# Single mutations in a nanobody designed against a hydrogenase maturation protease

The starting design was a 119-residue nanobody (VHH) with no well-defined placement on its target, a hydrogenase maturation protease from Actinomadura. All structures and binding effects described here were computed rather than measured, and experiments might give different results.

Target sequence: MTRSHPAARSGTVLVAGIGNVFNGDGGFGVEVARRLRRRPLPEGVDVTDFGIRSTDLMYALGADYRTVVLVEAAARGLVPGTVSLVEPVGGLGEAGHPLDPVRLAREDGRVPARTLLVACEPAERAAHPPWEMTLSRPVAAAVAEAVRLVEMLVARETGRLLAGTPA

Starting nanobody: DVQLVESGGGLVQAGGSLRLSCAASGFDDDVYLMYWGRQAPGKGREWVSGISLDLGDRAYAKSVKGRFTISRDNAKNTLYLQMNNLKPEDTALYYCARPTGPGGKSLYWGQGTQVTVSS

Co-folded model of the target and the binder:
Amino acid sequence: MTRSHPAARSGTVLVAGIGNVFNGDGGFGVEVARRLRRRPLPEGVDVTDFGIRSTDLMYALGADYRTVVLVEAAARGLVPGTVSLVEPVGGLGEAGHPLDPVRLAREDGRVPARTLLVACEPAERAAHPPWEMTLSRPVAAAVAEAVRLVEMLVARETGRLLAGTPA
Amino acid sequence: DVQLVESGGGLVQAGGSLRLSCAASGFDDDVYLMYWGRQAPGKGREWVSGISLDLGDRAYAKSVKGRFTISRDNAKNTLYLQMNNLKPEDTALYYCARPTGPGGKSLYWGQGTQVTVSS
Repeated sequence: MTRSHPAARSGTVLVAGIGNVFNGDGGFGVEVARRLRRRPLPEGVDVTDFGIRSTDLMYALGADYRTVVLVEAAARGLVPGTVSLVEPVGGLGEAGHPLDPVRLAREDGRVPARTLLVACEPAERAAHPPWEMTLSRPVAAAVAEAVRLVEMLVARETGRLLAGTPA
Repeated sequence: DVQLVESGGGLVQAGGSLRLSCAASGFDDDVYLMYWGRQAPGKGREWVSGISLDLGDRAYAKSVKGRFTISRDNAKNTLYLQMNNLKPEDTALYYCARPTGPGGKSLYWGQGTQVTVSS
């Protein structure tokens, strides 16, 4: 079986860690992305920690990725440390939603075919200096779970995309 | 072993500038945050600035925002603190620090470099 690689592109799936690492549980998505970058991942998977660099994320969303997996802490009214998979991306107009760059990229007409959100519920904590505001216990405990979930997701997404290109 | 070695401190007149350096070595984990802190005589330790080593995201204490700039040389694993418009209140032992891991409050600290701002 001979097939045309979607070629010239150096990745078909993007895992994007987002959040403010100087704001306690805001560092969740970046921590997950950092751990994933040290692990073996399927060919075609790129992992980038964008932090709070929303412009860079917007440009990455406009690239030719078929699937983007966003990873962040997001308050959704759940028990702190709860990891959720959110599909599809749809949070138009939601207050505090971290997908503003996705909305802007969509309005520009260059969005990936599929966007997934892996969210962790943050814990409420009193303000402290940033070096005293690391990940809360429940969110820190959830990092390993989120890494495993993202590994499963990217494996399924790369398998789906390859199966969609018959010789 | 983790080692953090600060340099670049000294005596400077008010309104002057200094650039501090922090050489980091011995890391074999995936900790990616680094901080500058300071301690004035008779006072507690104060967080000054932080940076994400991979992302370049930066944060500053209110007292230094607009005057100090944290940066990193990606090739040399060296952290900098450019301090402009120095005030006598900035007089302190300055040290770099990094967390031991997620969820923990333990920090690795350098020995520090003295900054003295004369009026």

Residues were numbered sequentially along each chain, not by an antibody scheme. Each trial made one mutation in the best design so far.

## Binder Gly50 and the CDR1 loop

Trial 1, G50V in CDR2, was predicted to weaken binding and was not kept. Valine added a branched side chain where glycine had none. Neither version could be placed reliably on the target, so contacts could not explain the difference.

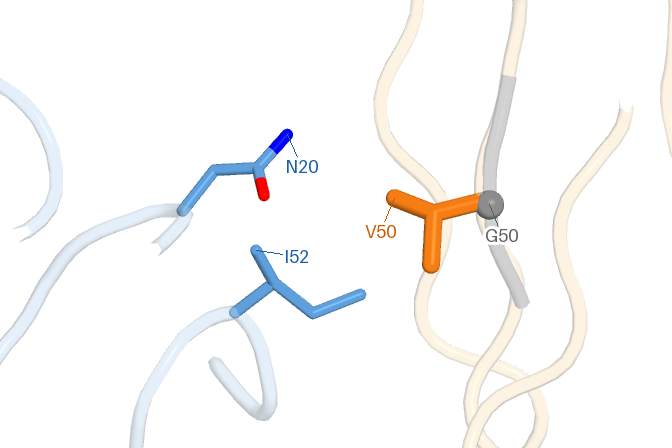
G50V near target Asn20 and Ile52, with the old binder laid onto the new pose (old side chain gray, new one orange, target residues blue). Dashes in these pictures mark polar contacts in a single prediction; only those that persist from model to model count as bonds in the text.

Trial 2, D29P in CDR1, was predicted to strengthen binding and gave the best design so far. The nanobody now took a defined position, with the Pro29 backbone hydrogen-bonded to Arg34 and Arg38 on a target helix. Proline restricts backbone motion and may have held the loop in a shape suited to these arginines.

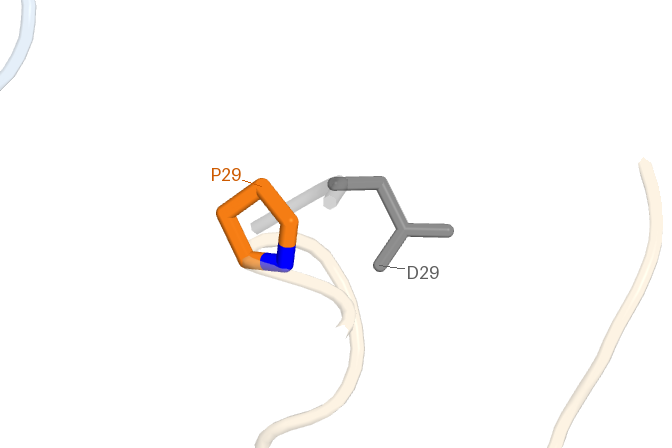
Close-up of D29P, with no target residue near enough to be drawn.

In trial 3, D30Y was predicted to be very harmful. Binder Asp30 had formed a salt bridge with target Arg38, which a neutral tyrosine could not replace, and the placement became uncertain again. The charge pair probably helped anchor CDR1 to the helix.

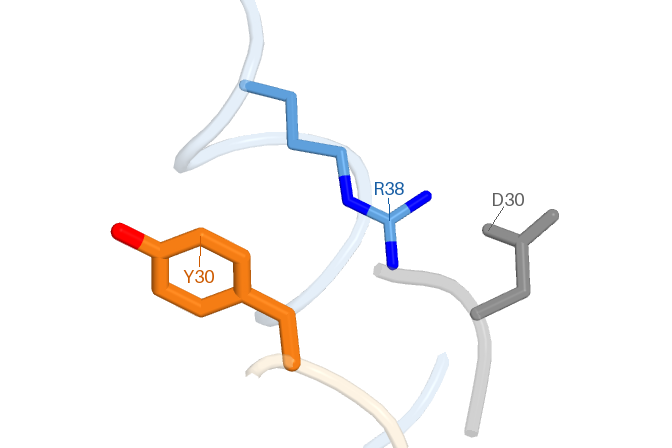
D30Y beside target Arg38, with the variant laid onto the earlier pose.

## Binder Asp57 in CDR2

Trial 4 introduced D57N, which was predicted to weaken binding sharply. Binder Asp57 had rested against target Ile52 and hydrogen-bonded to its backbone, whereas the asparagine variant had no settled position. The two side chains are nearly the same size, which suggested that the negatively charged carboxylate mattered.

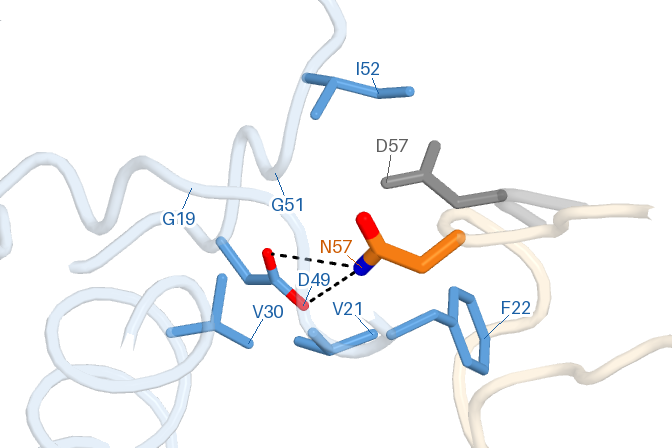
D57N among target residues including Phe22, Asp49, Gly51 and Ile52.

D57F, in trial 5, was predicted to be very harmful as well, and left the binding mode unresolved. A phenyl ring could not reproduce the hydrogen bond to the target Ile52 backbone and may also have crowded that loop.

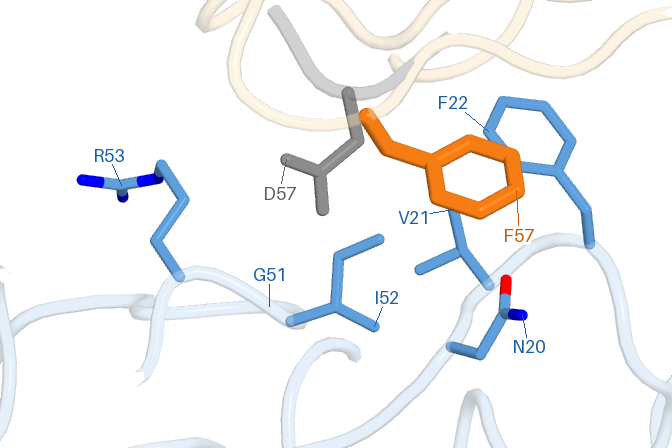
D57F superimposed on the earlier pose, near target Phe22, Gly51, Ile52 and Arg53.

For D57Q in trial 6, the prediction was again much weaker binding, with no dependable placement. Glutamine is polar, but it is uncharged and longer than aspartate, so polarity alone appeared insufficient. The binder kept Asp57.

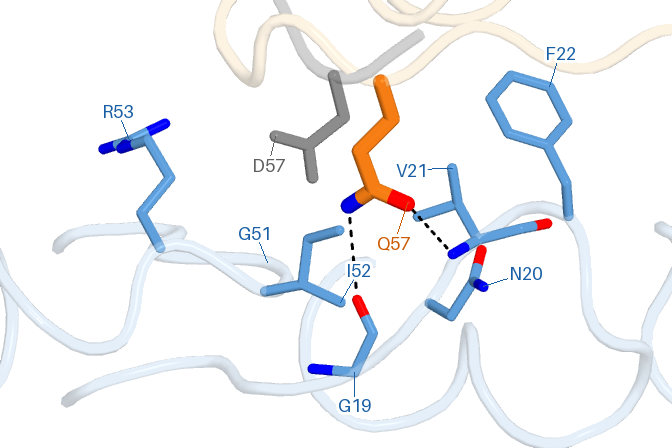
D57Q with nearby target residues, including Phe22, Ile52 and Arg53.

## Binder Lys105 in CDR3

In trial 7, K105A was predicted to weaken binding greatly. Binder Lys105 had been close to target Arg137, so removing its positive charge might have relieved a repulsion. Instead, the nanobody lost its defined position, a result the contacts did not explain.

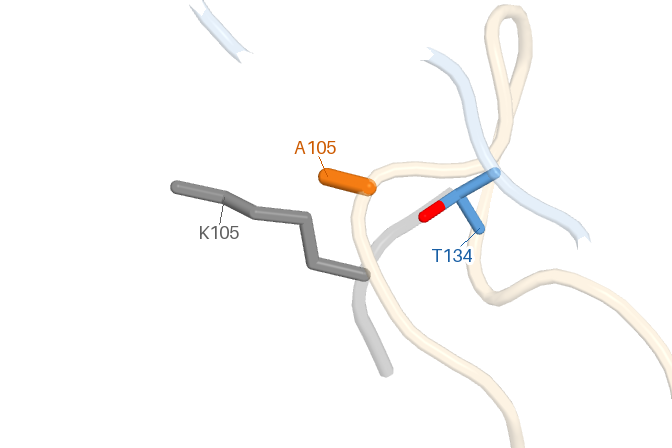
K105A shown with target Thr134.

Trial 8, K105T, was predicted to be harmful, though less so than alanine. Thr105 only grazed target Thr134. Elsewhere, binder Leu55 gained a backbone hydrogen bond to target Arg53, while binder Pro29 lost its bond to target Arg38. Both replacements shortened the side chain, so lysine's reach may have outweighed any repulsion, and Lys105 stayed.

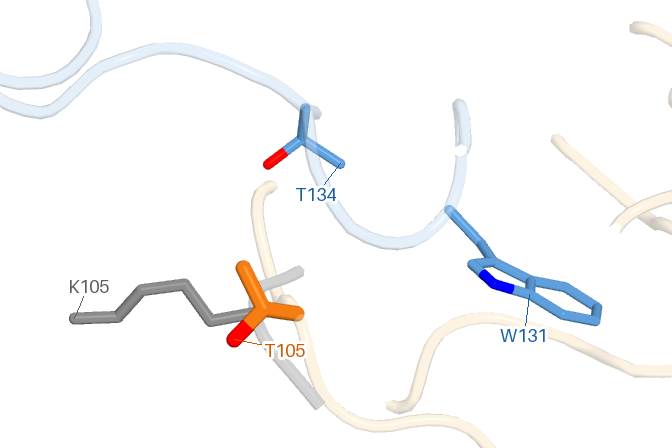
K105T shown with target Trp131 and Thr134.

## CDR2 against target Phe22 and the Asp49–Arg53 segment

A59D, in trial 9, was predicted to weaken binding severely. The methyl group of binder Ala59 had sat against target Phe22, whereas the aspartate variant could not be positioned with confidence. Burying a charge against that nonpolar ring was probably costly.

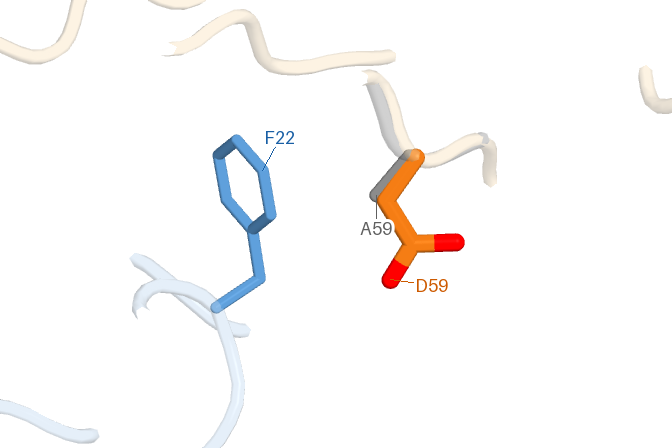
A59D next to target Phe22, with the variant laid onto the earlier pose.

L55N, in trial 10, was predicted to be helpful and joined D29P in the best design so far. Binder Leu55 had lain against target Val30 and Asp49. Asn55 gave up Val30 but stayed against Asp49 and hydrogen-bonded to it, while its backbone bonded to target Arg53. An amide likely suited the acidic Asp49 better than a hydrocarbon side chain did.

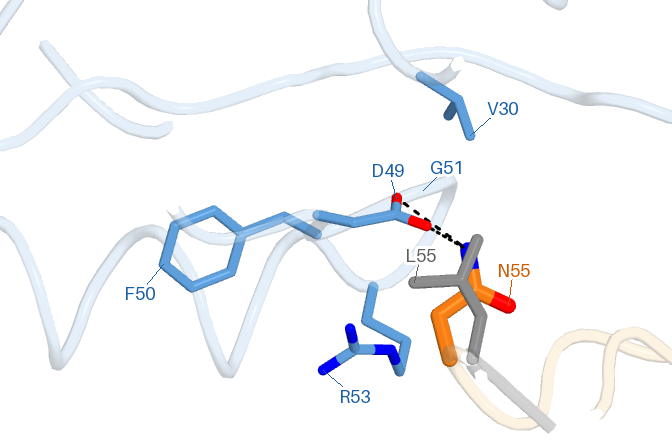
L55N with target Val30, Asp49, Phe50, Gly51 and Arg53.

Trial 11 tested G50L, which was predicted to be very harmful. Binder Gly50 had made only light contact with target Phe22, and with leucine the complex was poorly defined. There appeared to be little room for a side chain here, consistent with the earlier valine result.

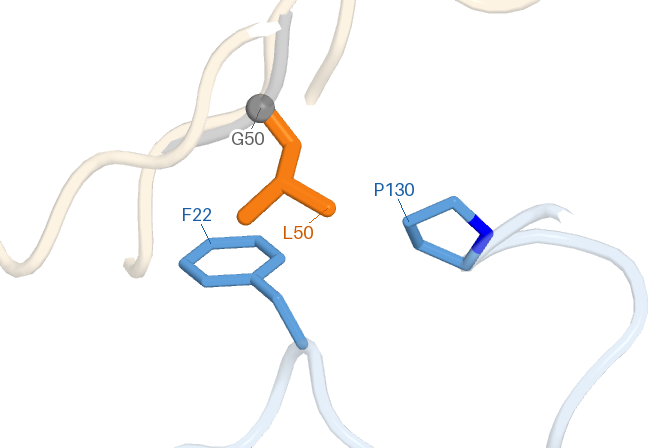
G50L superimposed on the earlier pose, with target Phe22 and Pro130.

In trial 12, D57S was predicted to weaken binding. In the design carrying Asn55, binder Asp57 formed a salt bridge with target Arg53 in addition to its contacts with Ile52. Serine kept none of these and merely brushed target Phe22 and Gly51, presumably because it was short and uncharged.

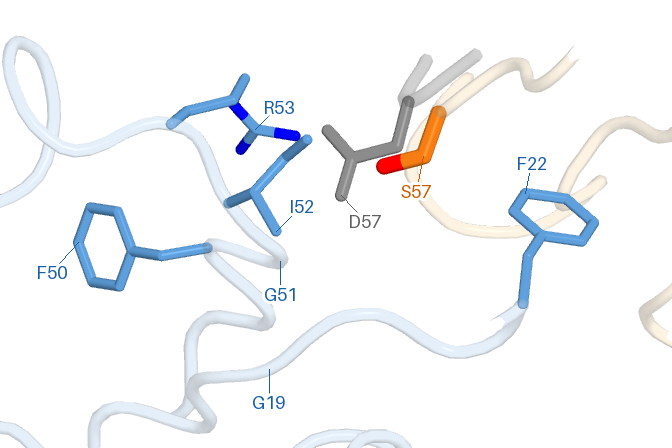
D57S near target Phe22, Gly51, Ile52 and Arg53.

Trial 13, D57E, was predicted to weaken binding greatly. Glu57 still hydrogen-bonded to the target Ile52 backbone and lay against Gly51 and Arg53, but the salt bridge was gone. Farther away, binder Tyr35 shifted from target Trp131 to Met133, and binder Trp47 lost contact with target Pro130. Since the charge was unchanged, the extra methylene group may have pushed the interface out of register.

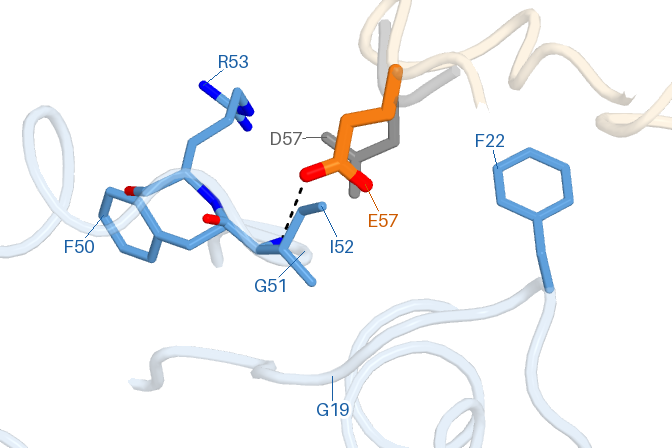
D57E with target Phe22 and the segment from Phe50 to Arg53.

A large loss of binding strength was predicted for N55W in trial 14. Binder Asn55 had hydrogen-bonded to target Asp49 and Arg53, while the tryptophan variant found no clear binding position. Together with the leucine comparison, this pointed to a preference for a small polar residue.

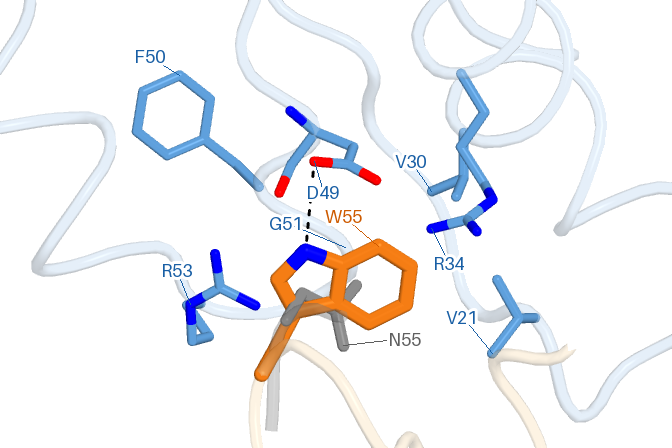
N55W among target residues including Val30, Arg34, Asp49 and Arg53.

G50W, in trial 15, was predicted to be very harmful. Binder Gly50 had just reached target Phe22, and the bulky indole left the placement uncertain. Valine, leucine and tryptophan had all fared worse than glycine, plausibly through crowding or lost backbone freedom, so the best design so far was unchanged.

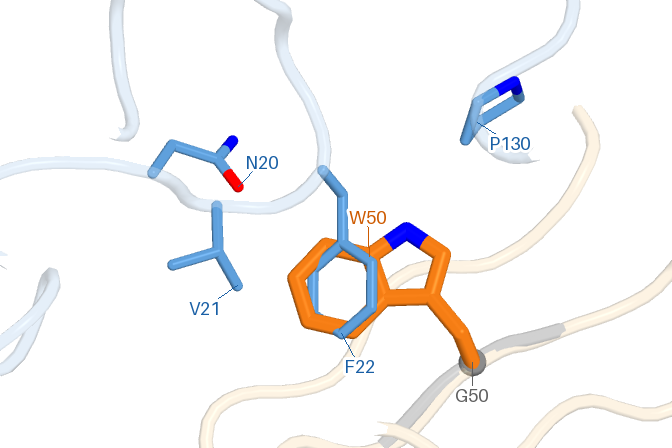
G50W laid onto the earlier pose, with target Asn20, Val21, Phe22 and Pro130.

## The target surface from Pro130 to Thr134

Trial 16, Y35I in CDR1, was predicted to weaken binding sharply and was discarded. Binder Tyr35 had nestled against target Phe22 and Trp131, whereas Ile35 met Met133 instead. Binder Trp47 also lost its contact with target Pro130, and binder Asn55 its backbone bond to target Arg53. The tyrosine ring seemed to link separate aromatic patches that the smaller isoleucine could not span.

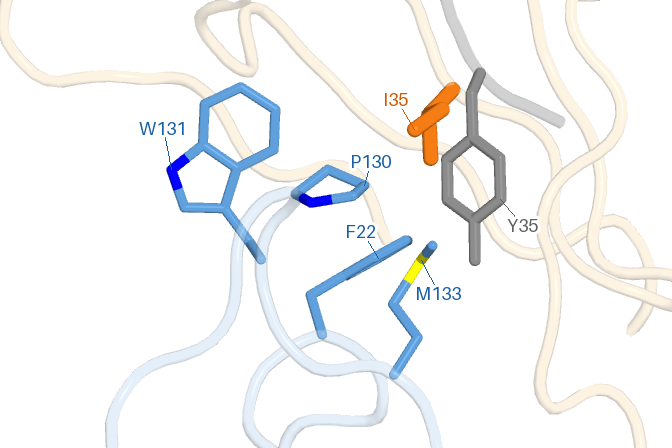
Y35I with target Phe22, Pro130, Trp131 and Met133.

Trial 17, G104S in CDR3, was predicted to strengthen binding greatly and was kept. Binder Gly104 had made no persistent contact with the target. Ser104 touched target Thr134 only lightly, and binder Tyr95 lost its contact with target Trp131, so the contacts did not account for the gain. Serine may have steadied the loop by replacing a flexible glycine.

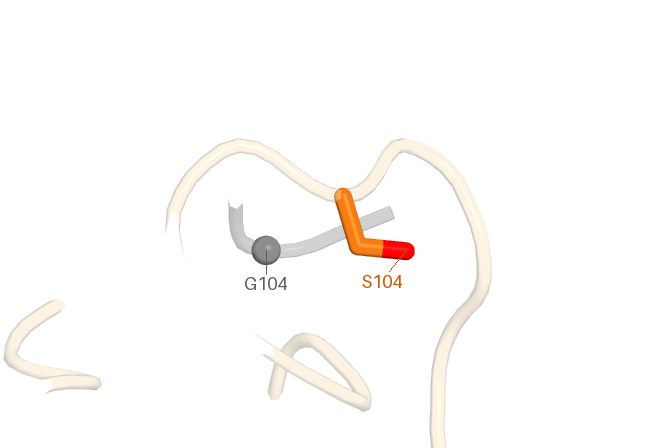
Close-up of G104S, with no target residue within drawing distance.

## The whole interface

The best design overall carried D29P, L55N and G104S. It was predicted to bind far more strongly than the starting nanobody, and its modelled interface was well defined.

Final nanobody: DVQLVESGGGLVQAGGSLRLSCAASGFDPDVYLMYWGRQAPGKGREWVSGISLDNGDRAYAKSVKGRFTISRDNAKNTLYLQMNNLKPEDTALYYCARPTGPGSKSLYWGQGTQVTVSS

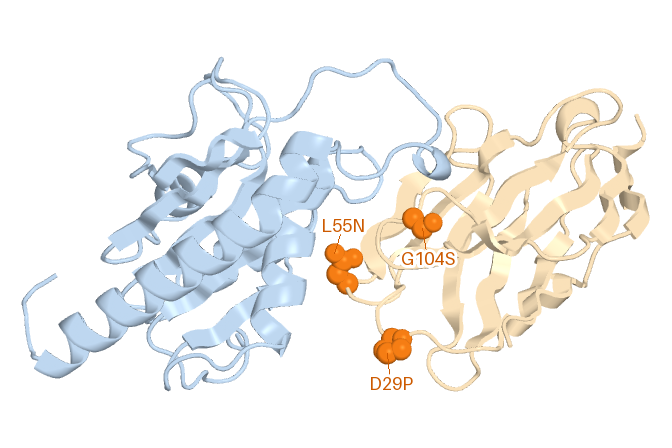
The final complex, with the target pale blue, the binder pale orange and the side chains that differ from the start as orange spheres.

The predictions favored a binder that covered target Phe22 and Trp131 with aromatic and nonpolar side chains. Binder Tyr35 spanned both, with Leu33 and Ala59 also against Phe22, and Trp47, Leu107 and Trp109 against Trp131. Beside this core, binder Asp30, Asp54 and Asp57 formed salt bridges with target Arg38, Arg34 and Arg53, respectively, and binder Tyr32 leaned on Arg34. Of these binder positions, only 30, 35, 57 and 59 were mutated, so the roles of the others rested on the modelled structure alone.

In CDR2, the predictions favored aspartate at 57, apparently for both its charge and its length, a small hydrogen-bonding residue at 55 facing target Asp49, and glycine at 50. In the other loops they favored Pro29 and Ser104, possibly for loop shape, and the long Lys105, which lay against target Thr134 in the final complex. They disfavored bulk at 50 or 55, a negative charge at 59, a shortened side chain at 105, and loss of the acid at 30 or the aromatic ring at 35. At 57, even the closest relatives of aspartate were predicted to be very harmful.